Client: The target is a zinc ribbon domain-containing protein from Bacillales.

Target sequence: MEKICNVCGENIAKGVFASRIAPVSLAYCESCLSKGAEAYYVVVTTAAISKSENPDFQMEKGLAEILTATLEVTGCTIEQFHEDVEVELQKYLETKK

Starting binder: SIKSFKEFVKENKEFYLIINSDEEELEFFAEVKDKRYKDSKNPEKEMRLYLLRILYFAYLEIANDPSSAPEGVTAESVLKVYNKFLKELQ

Here is the predicted structure of the unmutated complex.
């Protein structure tokens, strides 16, 4: 099964592995595994759900390190990340009727 | 007593059919739950919140690629199960 890495979108994945931060399995290449990067949408969604569970949510050291690696790999900015988290938070709250 | 994550999944067929997980994946999800909520003062509530998280990620995957869904499962049906369990939590 030849899959493209779900994190970088460029390299052939080493395999399918469970995410460290969310209950999903994704394709990761060797480089993204070694950097500890996650798929961008996974980091955004995890942060959004965590904020919905606890409004005082602060990124733990581990999640902040994963975010840093993810932004480096994807080229997204921290400003874009915060905007995307707010958008996803509103979408998530709307699914909770 | 609080039921284990694996027993809860097996007793809730709606949820089990959506995640379509084998035993190894269920063990991993239980391990992630334990690490994320190890300091919880209300483990029953945290278990249910974790299950909601699983359902939401399943919803996102199926909404993005409907062919990834188990037979008989749609993004809409996952949201119905999600909202059912959310209502029970409240």
């Amino acid at each position: 099964m030849e899959k493209i890495c779900n994190v970088c979108g460029e390299n052939i994945a080493k395999g399918v592995f469970a995410s460290r931060i969310a209950p999903v399995s994704l394709a990761y290449c060797e480089s993204c595994l070694s950097k500890g990067a996650e798929a961008y949408y996974v980091v955004v969604t995890t942060a959004a759900i965590s904020k919905s569970e606890n409004p005082d949510f602060q990124m733990e050291k581990g999640l902040a390190e994963i975010l840093t690696a993810t932004l480096e790999v994807t080229g997204c900015t921290i400003e874009q990340f915060h905007e995307d988290v707010e958008v996803e938070l509103q979408k998530y709250l709307e699914t909770k009727k | 007593s609080i039921k284990s994550f694996k027993e809860f999944v097996k007793e809730n067929k709606e949820f089990y059919l959506i995640i379509n997980s084998d035993e190894e994946e269920l063990e991993f999800f239980a391990e992630v739950k334990d690490k994320r909520y190890k300091d919880s003062k209300n483990p029953e509530k945290e278990m249910r919140l974790y299950l909601l998280r699983i359902l939401y990620f399943a919803y996102l995957e199926i909404a993005n690629d409907p062919s990834s869904a188990p037979e008989g499962v749609t993004a809409e049906s996952v949201l119905k199960v999600y909202n059912k369990f959310l209502k029970e939590l409240q």

Consultant: Every structure and binding outcome here is computed, and none is measured.

Client: Good or bad for binding: R36->N with Y82->L in the binder?

Consultant: Very bad, by prediction, so the starting design remains our template. Binder R36 has no steady contact, but Y82, on helix 5, hydrogen-bonds to target Y92 and rests against Y92 and K96. The variant cannot be placed reliably on the target. Losing the ring and hydroxyl is a plausible cause, though the edits are not separated.

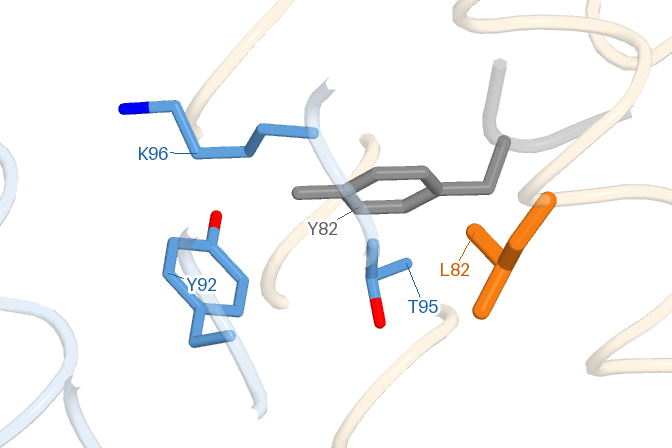
Y82->L beside target Y92, T95 and K96, with the old side chain gray, the new one orange and the target blue. Each close-up shows one of several predicted models, with close polar atoms joined by dashes; a bond that most other predictions lack is treated as absent in the text.

Client: Does binding survive L49->V with F57->L intact?

Consultant: No, it is predicted to weaken sharply, leaving no dependable pose. Both positions are on binder helix 4. L49 lies against target E53, while F57 fills a largely nonpolar patch of target A22, P23, V24, Y41, V42 and T45. Both replacements are smaller and may leave gaps, but neither can be blamed alone.

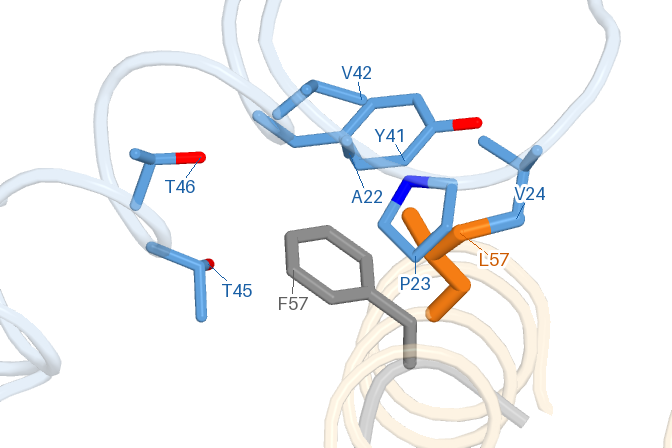
F57->L among target A22, P23, V24, Y41, V42, T45 and T46.

Client: How would binding shift if the binder took on A58->K?

Consultant: It would probably strengthen, and this becomes the template. Neither alanine nor lysine at this helix 4 position holds a steady target contact. Elsewhere, binder E25 gains a hydrogen bond to target S25, and binder L79 loses contact with target T95. Any benefit seems indirect.

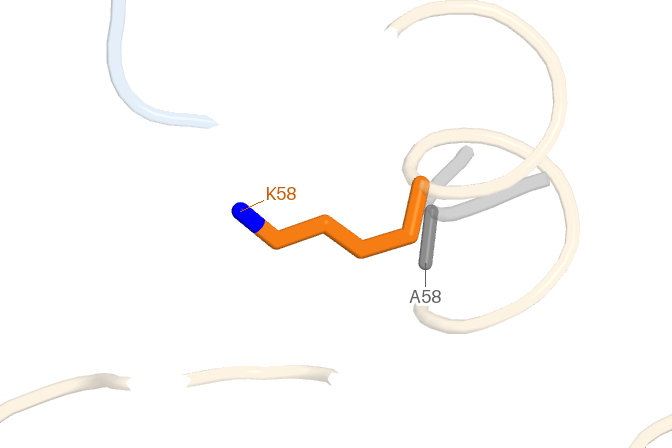
A58->K, with no target residue near enough to draw.

Client: Is Y56->A good or bad for binding?

Consultant: Very bad in the model, which finds no convincing pose. Binder Y56, on helix 4, nestles against target T45, Y92 and T95 and hydrogen-bonds to E88. Alanine offers neither ring nor hydroxyl, so it presumably leaves those target helices without a partner.

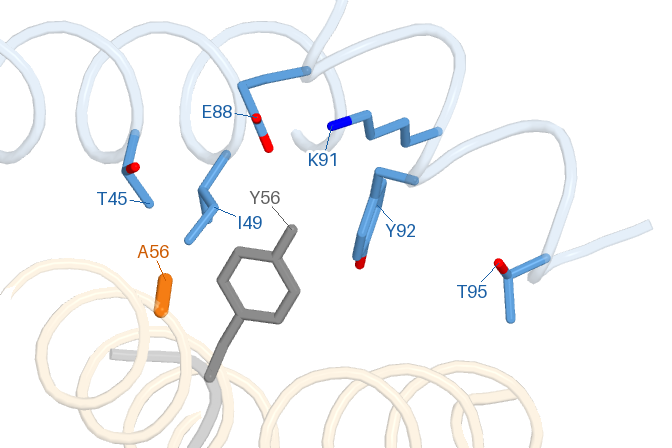
Y56->A among target T45, I49, E88, K91, Y92 and T95.

Client: Does binding come through R36->Y with F57->E intact?

Consultant: No, predicted binding falls steeply and the placement becomes uncertain. Binder R36, on helix 3, has no steady contact to lose. Glutamate at 57 would bury a charge in the nonpolar patch around target P23, V24 and V42. That is the likelier culprit, although the pairing prevents proof.

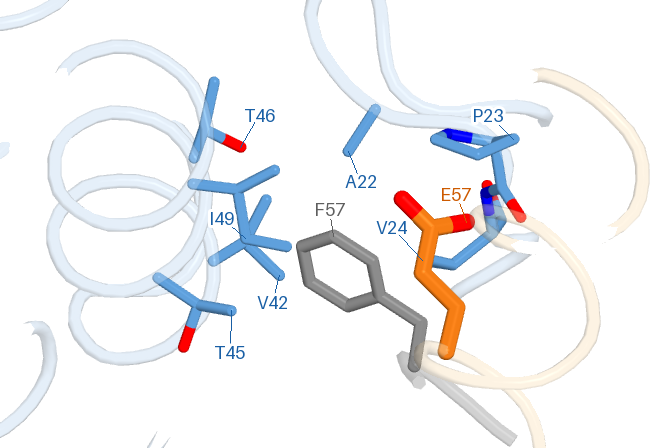
F57->E laid onto the earlier design's pose, near target A22, P23, V24, V42, T45, T46 and I49.

Client: What would R53->L do to binding?

Consultant: It would likely weaken it greatly. Binder R53, on helix 4, runs along target P23 and I49, hydrogen-bonds to S50 and forms a salt bridge with E53. With leucine, no trustworthy pose emerges. The site appears to need arginine's reach and charged tip, which a short hydrocarbon cannot supply.

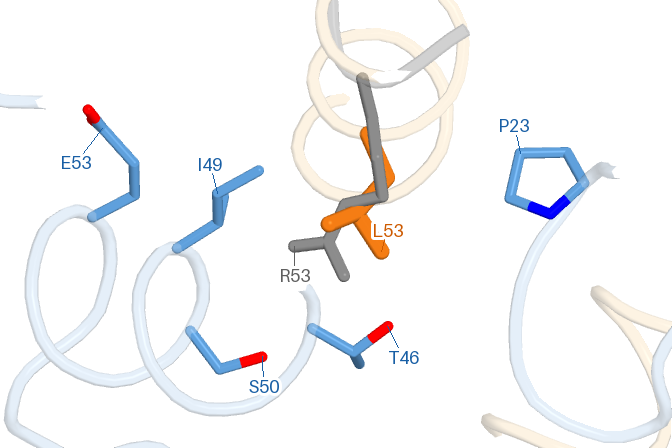
R53->L near target P23, T46, I49, S50 and E53.

Client: Good or bad for binding: I54->Y?

Consultant: Neither, as predicted binding is about the same, so the template keeps isoleucine. Both side chains lean on target P23 from helix 4. The ring finds no additional partner, suggesting that this position has room for bulk without rewarding it.

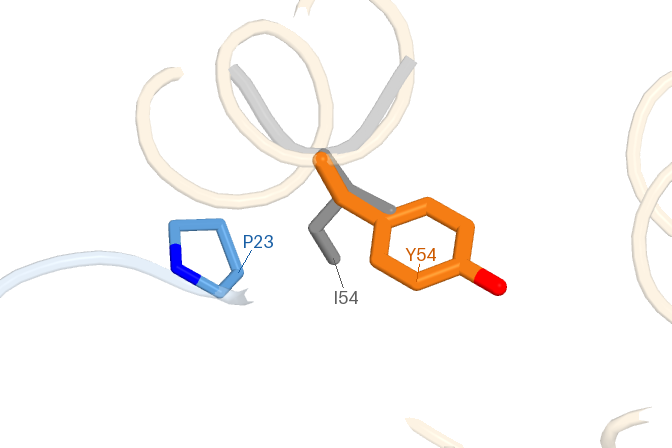
I54->Y beside target P23.

Client: Does binding survive L79->Q with N83->Q?

Consultant: Yes, it is predicted to improve, and both edits join the template. On binder helix 5, position 79 has no steady contact before or after. N83 only grazes target T95, K96 and K97, whereas Q83 hydrogen-bonds to the backbone of T95. Binder F29 also gains contact with target V24. Glutamine's extra reach may help, but the credit belongs to the pair.

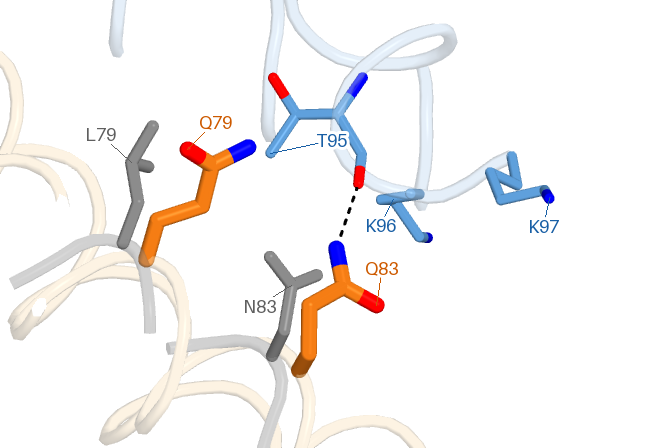
N83->Q and L79->Q, with target T95, K96 and K97.

Client: How would binding shift with S21->L?

Consultant: It would probably weaken a great deal. This binder loop position has no steady target contact as serine or leucine. Yet binder Y56 loses its contact with target I49, and binder Y82 no longer rests against target Y92. Perhaps the loop influences how the helices sit, though the contacts do not show how.

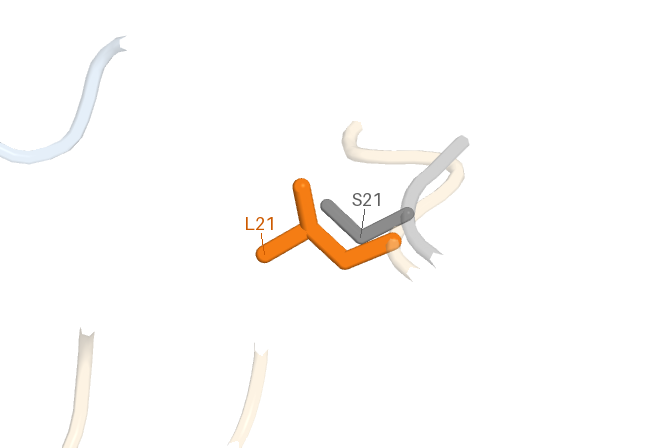
S21->L, with no target residue close enough to show.

Client: Are E25->A and Y50->W together good or bad?

Consultant: Bad, according to the prediction. Binder E25, on helix 3, hydrogen-bonds to target S25, which alanine only brushes. Binder Y50, on helix 4, sits against target P23, while tryptophan just skims I21 and P23. Binder F29 also loses target P23 and V24. A missing hydrogen bond or an ill-fitting ring could each loosen this side of the interface.

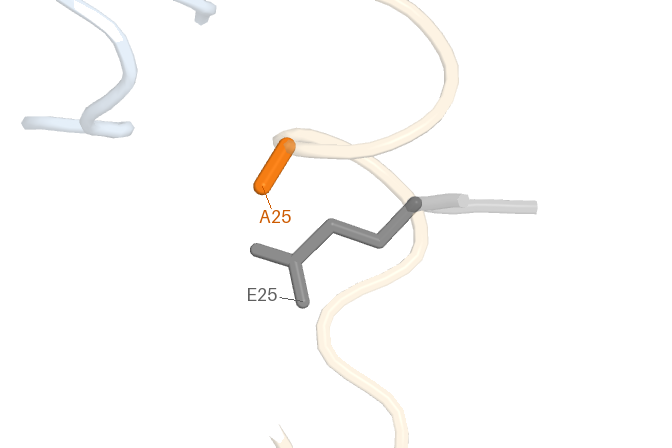
E25->A, with the old binder laid onto the new pose and no target residue near enough to draw.

Client: Does binding stay intact with Y37->H?

Consultant: No, it is expected to weaken severely. Y37, in a binder loop, only lightly touches target E53. Histidine makes no steady contact, and the binder adopts a different pose. So faint a contact hardly explains the loss; tyrosine may also support the binder's own shape.

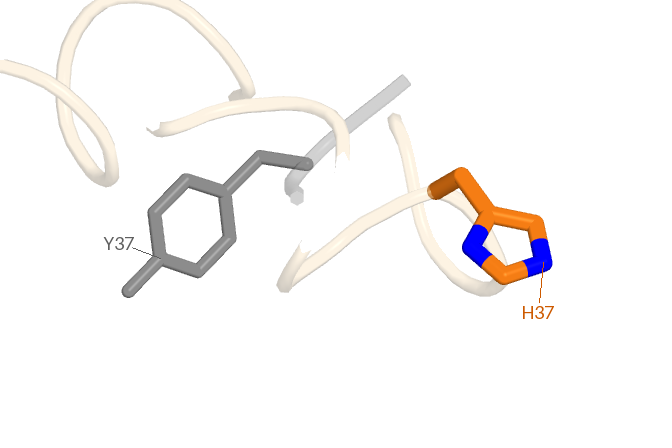
Y37->H, with the old binder laid onto the new pose and no target residue within drawing range.

Client: How would binding respond to E25->D with R36->V?

Consultant: It would probably strengthen, and the template takes both helix 3 edits. The hydrogen bond from binder E25 to target S25 fades to a light touch with aspartate. Binder R36 by now grazes target I21 and S50, and valine grazes only I21. Meanwhile, binder F57 gains target I49. The shorter side chains may let the binder settle better, but their separate effects are unknown.

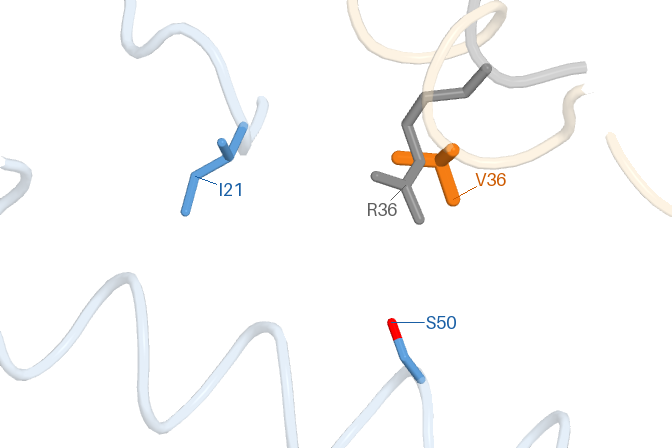
R36->V near target I21 and S50.

Client: Good or bad for binding: F57->L by itself?

Consultant: Very bad, with no reliable pose predicted. Binder F57 spans the target from the A22, P23 and V24 loop to helical Y41, V42, T45 and I49. Leucine is also hydrophobic, so this isolated edit suggests that the size and flat shape of the ring matter too.

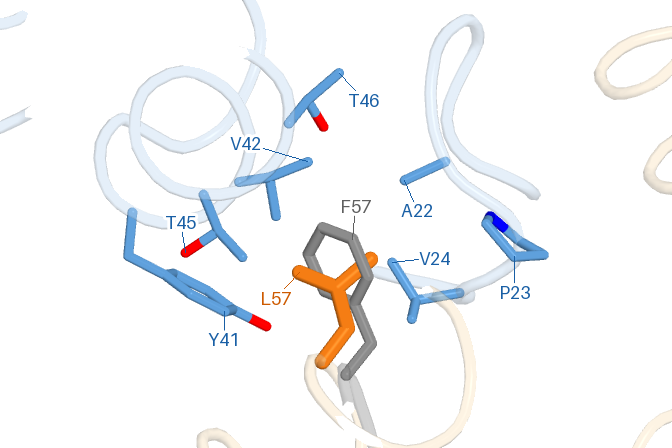
F57->L facing target A22, P23, V24, Y41, V42, T45 and T46.

Client: Does binding survive F28->A intact?

Consultant: Yes, and the model has it improving, so A28 enters the template. Binder F28, on helix 3, presses against target A18, which alanine scarcely reaches. Less contact does not itself explain a gain. Possibly the ring crowds this edge of the interface.

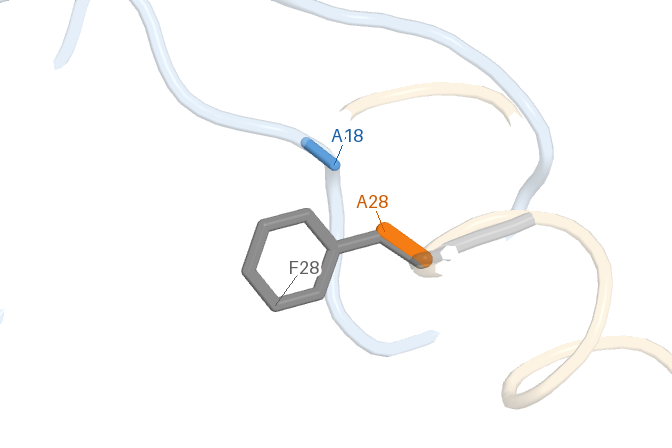
F28->A beside target A18.

Client: How would binding shift if the binder took on F57->Y?

Consultant: It would likely weaken drastically. Binder F57 fits between target P23, V24, V42 and their neighbors, but tyrosine yields no credible pose. Its added hydroxyl may clash or be buried without a partner. Together with leucine and glutamate, this points to a snug, nonpolar site.

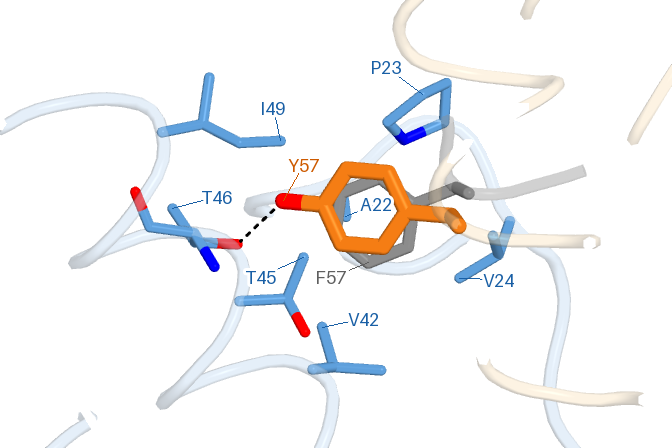
F57->Y among target A22, P23, V24, V42, T45, T46 and I49.

Client: Is V32->W with Y56->Q good or bad?

Consultant: Very bad by prediction, and the binder has no assured placement. Binder V32, on helix 3, tucks against target R20, I21 and A22, where tryptophan may be too bulky. Glutamine at 56 gives up the ring that meets target T45, I49, Y92 and T95, and may not reach E88. That fits the alanine result, but either edit could be responsible.

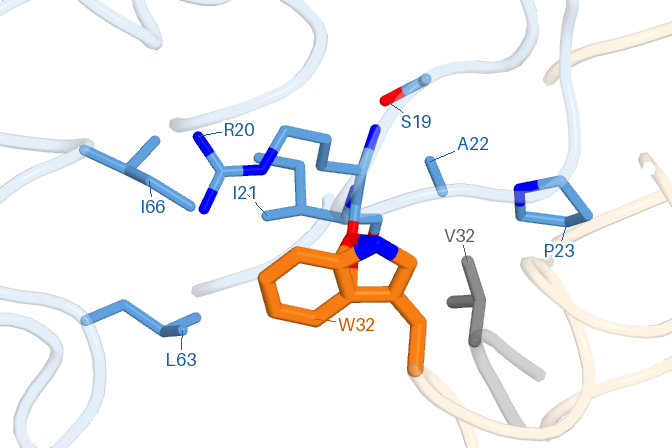
V32->W near target S19, R20, I21, A22, P23, L63 and I66.

Client: Which design is best overall?

Consultant: The template carrying E25->D, F28->A, R36->V, A58->K, L79->Q and N83->Q. It is predicted to bind far better than the start, with a confidently modelled interface.

Final binder: SIKSFKEFVKENKEFYLIINSDEEDLEAFAEVKDKVYKDSKNPEKEMRLYLLRILYFKYLEIANDPSSAPEGVTAESVQKVYQKFLKELQ

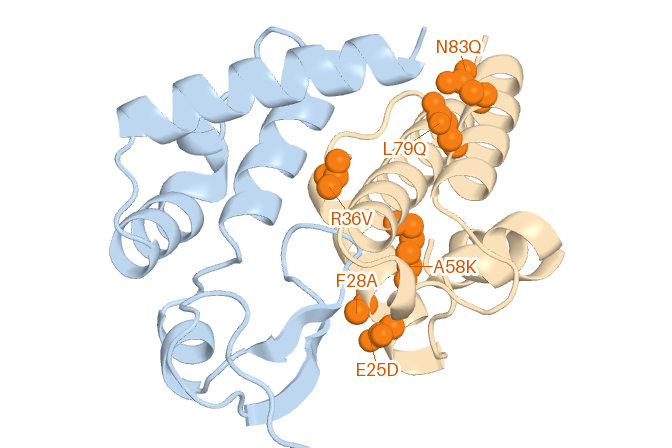
The whole final complex, with the target pale blue, the binder pale orange and side chains that differ from the start as orange spheres.

Client: What does this target want from a binder?

Consultant: The predictions favor a core on binder helix 4: phenylalanine at 57 in the nonpolar patch around target P23 and V42, tyrosine at 56 reaching target E88 and Y92, and arginine at 53 pairing with target E53. Single edits support each of these, while position 54 accepts isoleucine or tyrosine.

Around that core, the evidence comes more from contacts and paired edits. Binder F29, V32 and Y50 cover the target loop around A22 and P23. In the final model, binder D25 and Y37 hydrogen-bond to target S25 and E53, respectively, and binder Y82 and Q83 hydrogen-bond to target Y92 and the T95 backbone. Alanine is preferred over phenylalanine at 28, and lysine over alanine at 58.

The predictions argue against shrinking the core side chains, adding polarity at 57 or removing the charge at 53. They also disfavor S21->L and Y37->H, so a binder residue with little target contact is not necessarily free to change.